# Substitutions at the interface of a minibinder and a DUF600 family protein

The starting design was a 79-residue minibinder that wrapped around its target, a DUF600 family protein from unclassified Betaproteobacteria.

Target sequence: MQGAAAEADSAGVKAIEAIFACVAQGLPEGWQRAWVVVTEMSGTGKERTFEGRFTLSLEAAGDKRWDFVPCNARSVAEGVYGLNDFLEPEKRNWKVATLLFTPNGRFELKYDYTR

Starting design: QIPPFARAFFRKLRNGNGDDDDDDDDSLSVVVDPSQYKEDFEEFVKRARERAKNRPIQLREATDEVEDSPFHFRFKVTQ

Structure prediction before any mutation:
């Protein structure tokens, strides 16, 4: 006895929470911005290959970028791809997904369809 | 307990974009306004960092080269 829409909403919110929590565990003191970037490396037939990458900037280091490791790189990278379940099917063929965090709570997820 | 910022983010994601006025079909953006969720997110990050306080922070200067390392993760999906 279960609302399918309510169950889907709960799953989506939990997926987002899990991504954010895992990323946050890898952030050093003084972080200013953090990026999770998932890029399609190749796509032929029924298969697509992606690469997840995790970078940040530090307040004290200006615009220098650092690679960092979240709690689990697989969980974050595959988690970002898994958000496709909540997009309309015609919006799922993005080439780059970029998730941006700031400590003041600004979040942006951008999908780029060309590159 | 589900954080309010995560619920807000999901609702914007399900709409397919955060801005219907985008003239360029080459991109889609979902943005959450921090003025409503700053304390919620700050507390969330604080708890996550406390959970991981004994985990070593791993940093290196970013590189543009693709490589096998803990800083890059490749995966395949079948559809």

The binder's two helices lay along the target helix running from Ala8 to Gly26. Its first strand paired with the target strand around Phe107 to Tyr111, its second ran beside target Trp66 to Phe68, and its third paired with target Arg48 to Gly52. Structures and outcomes alike came from computation, with nothing measured at the bench. Each variant was built on the running best, initially the starting design, and compared with it.

## Variant 1: p.Phe71Ser + p.Phe73Val

Binder Phe71, in a loop, rested against target Asp67, Phe68 and Val69, while Phe73, in the third strand, met target Ala73, Arg74 and Glu78. Replacing them with serine and valine left predicted affinity about the same, and the starting design was retained. Ser71 formed a backbone hydrogen bond with target Phe54, and Val73 preserved the pairing with target Gly52, suggesting that neither ring was essential.

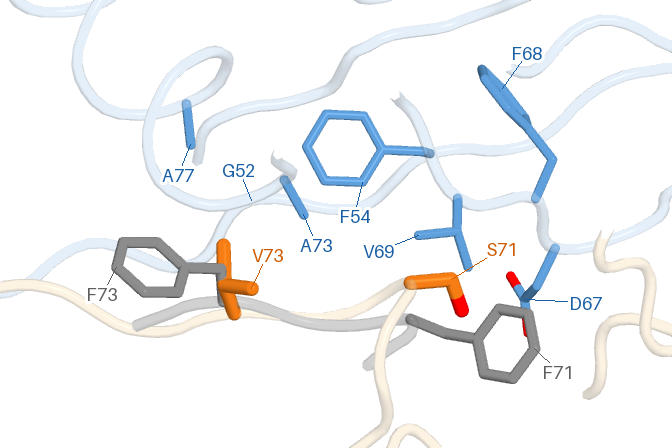
Substitutions p.Phe71Ser + p.Phe73Val near target Gly52, Phe54 and Phe68, with old side chains in gray, new ones in orange and target residues in blue. Here and below, any dashes link polar atoms that lie close in one sampled model; the text counts only contacts that most of the models share.

## Variant 2: p.Val31Tyr + p.Pro70Val

In the binder's first strand, Val31 touched target Glu108; loop residue Pro70 only grazed target Val69 and Ala73. Tyrosine and valine at these positions made little difference to predicted binding and were not kept. Tyr31 still met Glu108, and Val70 settled against Val69. The larger ring apparently found nothing further to grip.

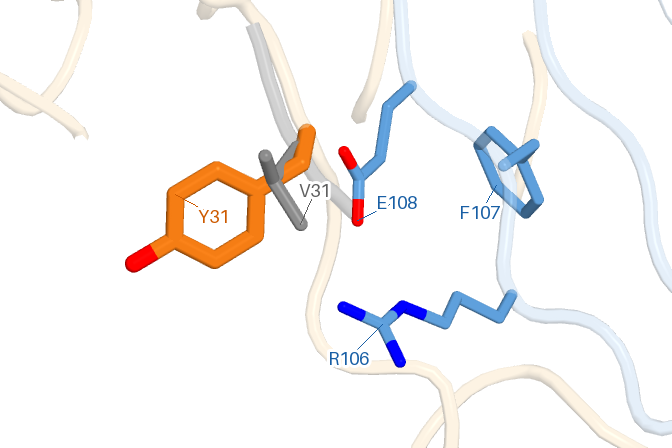
Substitution p.Val31Tyr beside target Arg106, Phe107 and Glu108.

## Variant 3: p.Asp25Tyr + p.Leu28His + p.Arg74Met

Binder loop residue Asp25 had no stable partner, first-strand Leu28 paired with and leaned on target Tyr111, and third-strand Arg74 formed a salt bridge with target Glu51. Predicted affinity was essentially unchanged, so the running best stood. Tyr25 remained unengaged, His28 preserved the Tyr111 contacts, and Met74 exchanged the salt bridge for packing against target Met41, perhaps an even trade.

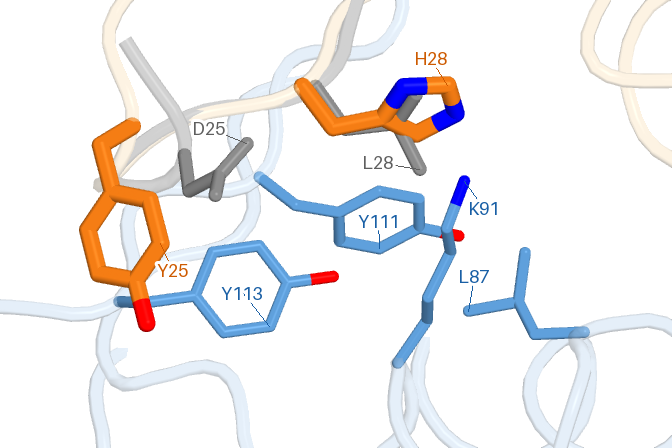
Substitutions p.Asp25Tyr + p.Leu28His with target Leu87, Lys91, Tyr111 and Tyr113.

## Variant 4: p.Phe10Lys + p.Val77Trp

Phe10, in the binder's first helix, nestled among target Asp9, Gly12, Val13, Ile16 and Phe86. Third-strand Val77 lay against target Arg48, Phe50 and Tyr81. With lysine and tryptophan in their places, predicted affinity decreased sharply, and the variant was discarded.

Lys10 made no lasting contact, and binder Phe5 and Phe9 lost touch with target Phe20. Trp77 kept its strand pairing and hydrogen-bonded to target Tyr81. Replacing a ring in a largely hydrophobic patch with a charged chain was the likelier cause, although the substitutions were not tested separately.

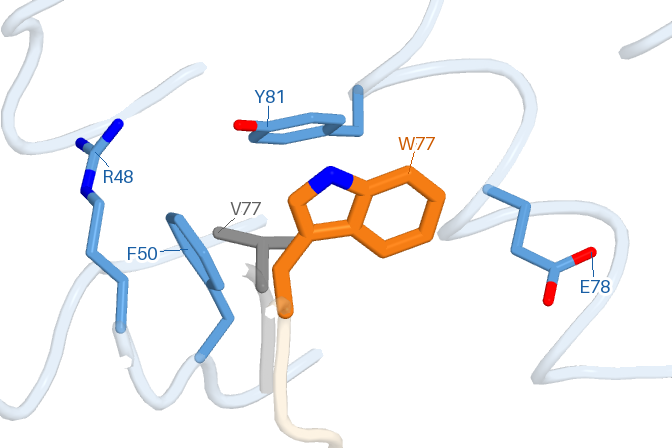
Substitution p.Val77Trp among target Arg48, Phe50, Glu78 and Tyr81.

## Variant 5: p.Arg60His + p.Phe71Gly + p.Phe73Trp

Binder Arg60, in the second strand, formed a salt bridge with target Asp67. Phe71 covered target Asp67 to Val69, and Phe73 touched target Ala73, Arg74 and Glu78. The combination was predicted neither to boost nor to diminish binding appreciably, and was set aside. His60 retained only the backbone bond to Asp67, Gly71 made scant contact, and Trp73 hydrogen-bonded to Glu78. Gains may have offset losses, or the lost contacts may have mattered little.

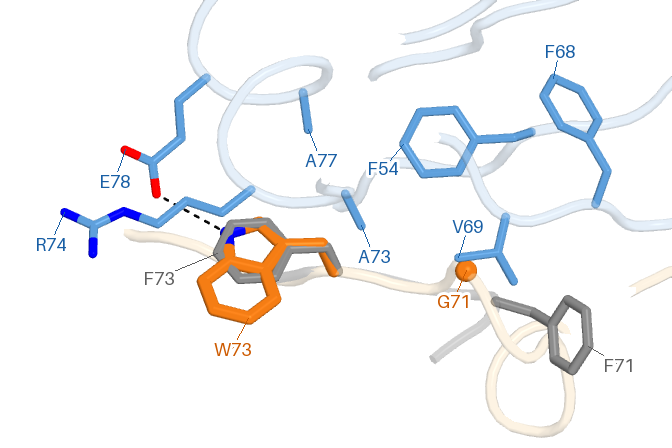
Substitutions p.Phe71Gly + p.Phe73Trp near target Phe68, Val69, Ala73 and Glu78.

## Variant 6: p.Ser35Asn + p.Glu42Gln + p.Phe73Val

Binder loop residue Ser35 lacked a steady partner, second-helix Glu42 merely brushed target Pro103, and Phe73 lay against target Ala73, Arg74 and Glu78. Predicted affinity increased, making this variant the running best.

Gln42 hydrogen-bonded to the backbone of Pro103, Val73 packed against target Gly52, Phe54, Ala73 and Arg74, and Asn35 stayed free. An amide can donate a hydrogen bond to a backbone carbonyl, whereas a carboxylate cannot. Gln42 was therefore a plausible contributor, though its effect was not isolated.

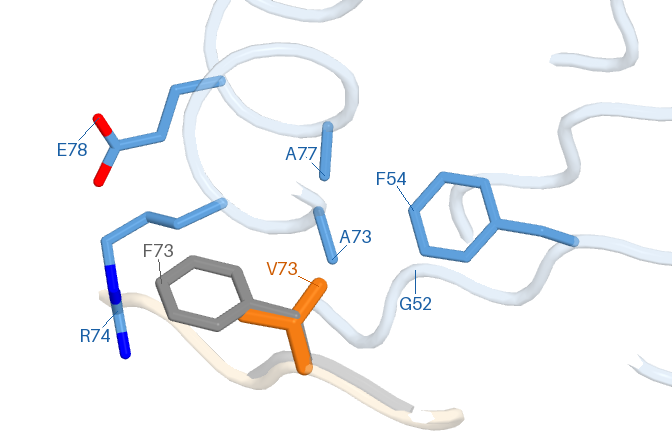
Substitution p.Phe73Val beside target Gly52, Phe54, Ala73 and Arg74.

## Variant 7: p.Phe41Leu

From the binder's second helix, Phe41 reached target Phe20, Phe101, Gly105 and Phe107. Leucine here was predicted to diminish binding, so phenylalanine stayed. Leu41 touched target Pro103, Gly105 and Phe107 but missed Phe20 and Phe101. This aromatic cluster seemed to need the reach and flat face of a ring as well as hydrophobicity.

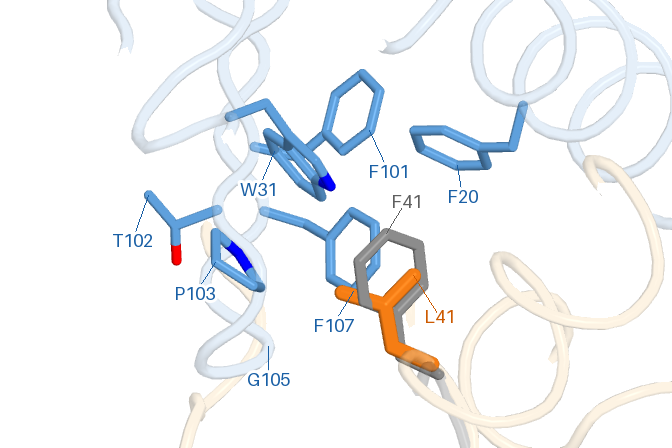
Substitution p.Phe41Leu among target Phe20, Trp31, Phe101 and Phe107.

## Variant 8: p.Ile2Leu + p.Phe9Leu

Near the binder's amino terminus, Ile2 touched target Val13, while first-helix Phe9 met target Ile16, Phe107 and Leu109. Leucine at both positions increased predicted affinity, and both were carried forward. Leu2 additionally reached target Lys14, and Leu9 exchanged target Leu109 for Phe20. Binder Ala6 and Arg7 also gained contacts with target Ile16 and Val13, respectively. The helix may have seated more closely, but neither substitution could be credited alone.

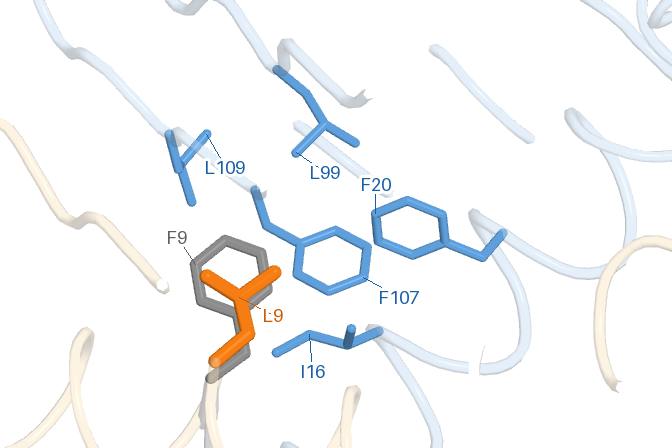
Substitution p.Phe9Leu among target Ile16, Phe20, Phe107 and Leu109.

## Variant 9: p.Phe71Ser

Binder Phe71, still against target Asp67, Phe68 and Val69, was now changed by itself. Predicted affinity scarcely moved, and serine was not adopted. Ser71 again bonded through its backbone to target Phe54, while salt bridges from binder Arg60 and Asp64 to target Asp67 and Arg53 disappeared. This region apparently had alternative arrangements of similar value.

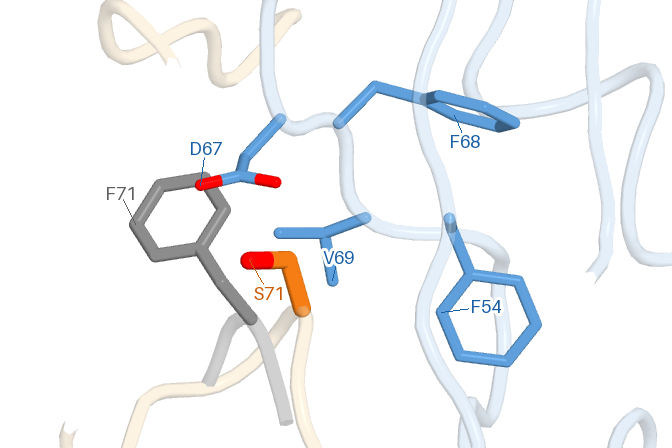
Substitution p.Phe71Ser with target Phe54, Asp67, Phe68 and Val69.

## Variant 10: p.Lys76Gln

Lys76, in the binder's third strand, lay alongside target Glu47. Glutamine had no clear effect on predicted binding, leaving the running best in place. It hydrogen-bonded to Glu47, which suggested that a neutral polar side chain served as well as a positive one.

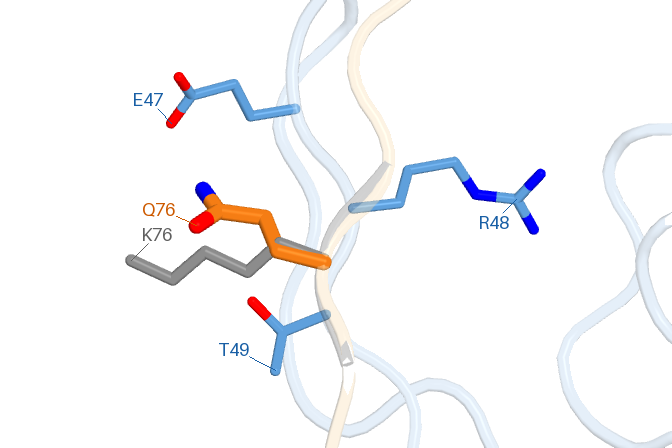
Substitution p.Lys76Gln beside target Glu47, Arg48 and Thr49.

## Variant 11: p.Gln58Lys

In the binder's second strand, Gln58 leaned on target Val69. Predicted affinity held roughly level with lysine, which was not retained. Lys58 made the same contact, probably because both side chains offer an aliphatic stem. Elsewhere, binder Asp33 lost its salt bridge with target Arg106 at no evident cost.

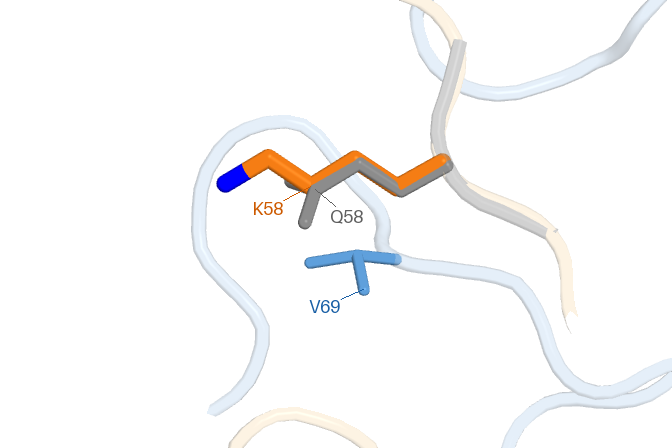
Substitution p.Gln58Lys next to target Val69.

## Variant 12: p.Val32Trp + p.Val73Gln + p.Lys76Glu

Binder Val32, in the first strand, paired with and touched target Phe107. Val73 met target Gly52, Phe54, Ala73 and Arg74, and Lys76 adjoined target Glu47. Together the substitutions decreased predicted affinity, and none was kept.

Trp32 found no new partner, Gln73 stayed paired but lost its packing against Gly52 and Phe54, and Glu76 brought a negative charge close to Glu47. Repulsion was a reasonable explanation, although lost packing, or salt bridges lost elsewhere, could also have contributed.

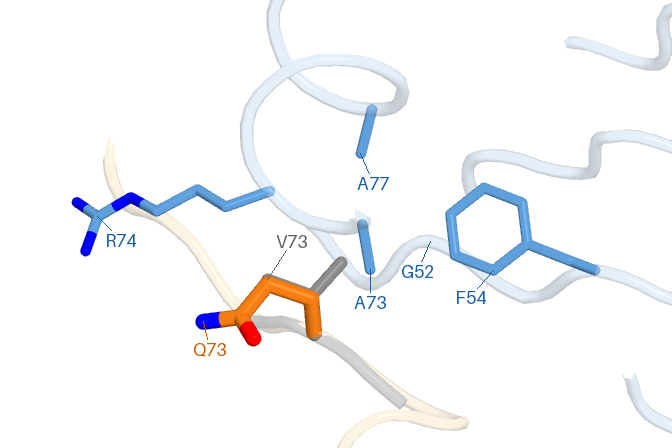
Substitution p.Val73Gln near target Gly52, Phe54, Ala73 and Arg74.

## Variant 13: p.Val45Ala

Val45, in the binder's second helix, sat against target Ala24. Shortening it to alanine was predicted to diminish binding, and valine remained. Ala45 hardly reached Ala24, and binder Phe41, a turn away, lost contact with target Phe20. Valine probably filled the space between the helices and helped position that ring.

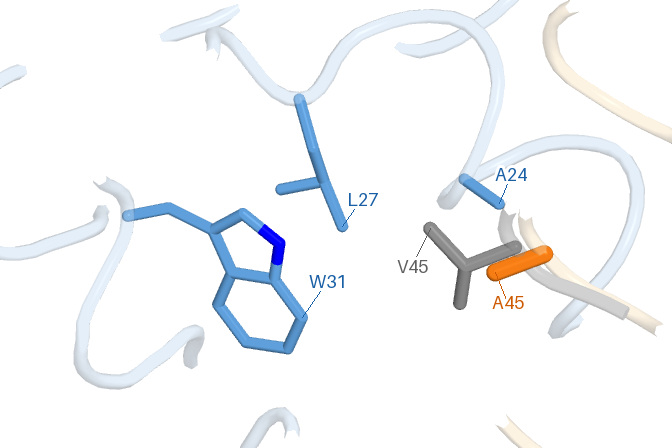
Substitution p.Val45Ala with target Ala24, Leu27 and Trp31.

## Variant 14: p.Arg7Met + p.Gln42Asp + p.Leu59Ala

Binder Arg7, in the first helix, touched target Val13, and Gln42 bonded to the backbone of target Pro103. Second-strand Leu59 fitted among target Pro28, Leu56, Trp66 and Phe68. Predicted affinity decreased, so the variant was dropped.

Met7 kept the Val13 contact, but Asp42 lost the hydrogen bond and Ala59 only skimmed the target. Either the vacated hydrophobic pocket or the missing amide could have accounted for the decline.

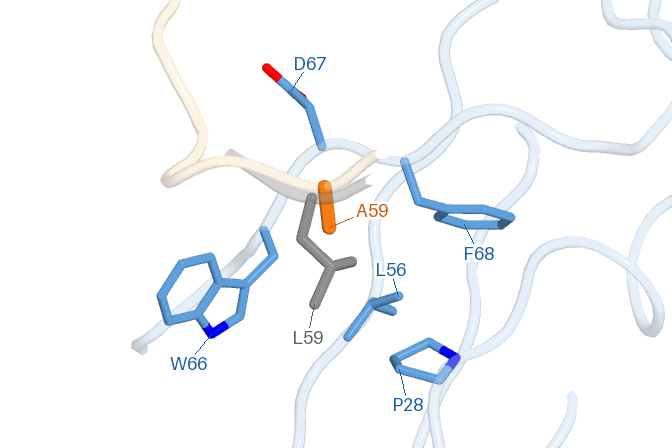
Substitution p.Leu59Ala among target Pro28, Leu56, Trp66 and Phe68.

## Variant 15: p.Asp33Pro

Asp33, in the loop after the binder's first strand, formed a salt bridge with target Arg106. Proline was predicted to boost binding and entered the running best. Pro33 made only glancing contact with target Gly105 and Arg106, while distant binder Leu2 gained target Ser10. The contacts did not readily explain the result; proline may have restricted the loop to a suitable shape.

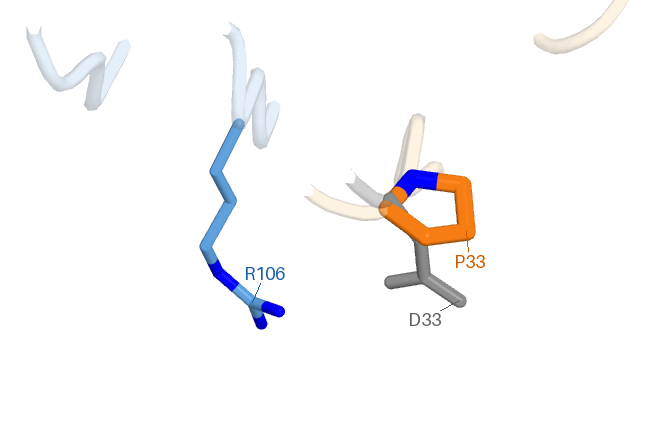
Substitution p.Asp33Pro beside target Arg106.

## Variant 16: p.Phe10Tyr + p.Ala62Pro + p.Val73Tyr

Binder Phe10 occupied the patch around target Val13, Ile16 and Phe86. Loop residue Ala62 shared a backbone bond with target Arg65 and touched Trp66, and Val73 met target Gly52, Phe54, Ala73 and Arg74. Predicted binding was comparable to that of the running best, which was retained.

Tyr10 preserved the ring's packing and hydrogen-bonded to target Asp9. Tyr73 hydrogen-bonded to target Arg74 and Glu78, while Pro62, lacking an amide hydrogen, lost the backbone bond. These changes may have cancelled out.

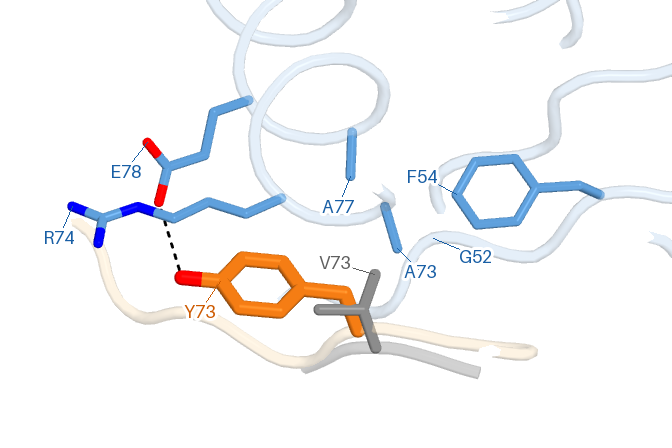
Substitution p.Val73Tyr near target Ala73, Arg74, Ala77 and Glu78.

## The combined design: p.Ile2Leu + p.Phe9Leu + p.Asp33Pro + p.Ser35Asn + p.Glu42Gln + p.Phe73Val

The best design overall was variant 15, which included the substitutions of variants 6 and 8. Its predicted affinity was far higher than that of the starting design, and its interface was modelled with confidence.

Final sequence: QLPPFARALFRKLRNGNGDDDDDDDDSLSVVVPPNQYKEDFQEFVKRARERAKNRPIQLREATDEVEDSPFHVRFKVTQ

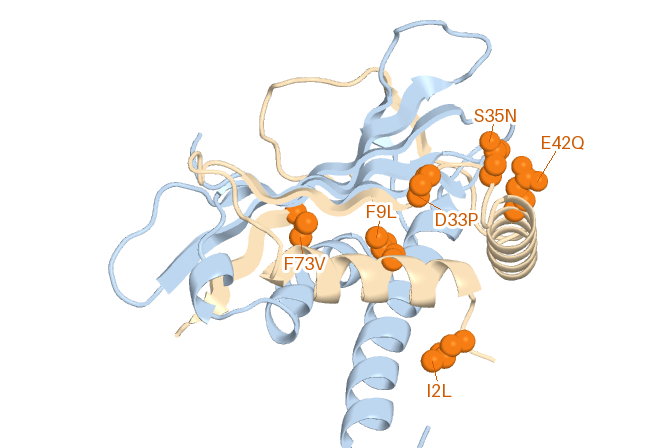
The whole final complex, with the target in pale blue, the binder in pale orange and side chains differing from the start as orange spheres.

## What the predictions favored

The predictions favored well-fitted hydrophobic side chains on a framework of backbone pairing with the target's strands. The clearest cases were an aromatic ring at binder position 41, facing target Phe20, Phe101 and Phe107, and valine's bulk at 45, facing target Ala24. Combined substitutions gave less direct support to leucines at binder positions 2, 9 and 59, phenylalanine or tyrosine at 10, and a hydrogen-bond donor at 42 for target Pro103. At binder position 33, proline was preferred to a salt-bridging aspartate.

Binder positions 58 and 71 were more permissive, and 73 accommodated valine or aromatic residues in the combinations tried. Several salt bridges appeared dispensable. The changes to avoid were shrinking binder residues 41 and 45 and, less certainly, shrinking 59, placing lysine at 10, or putting an acid at 42 or opposite target Glu47 at 76.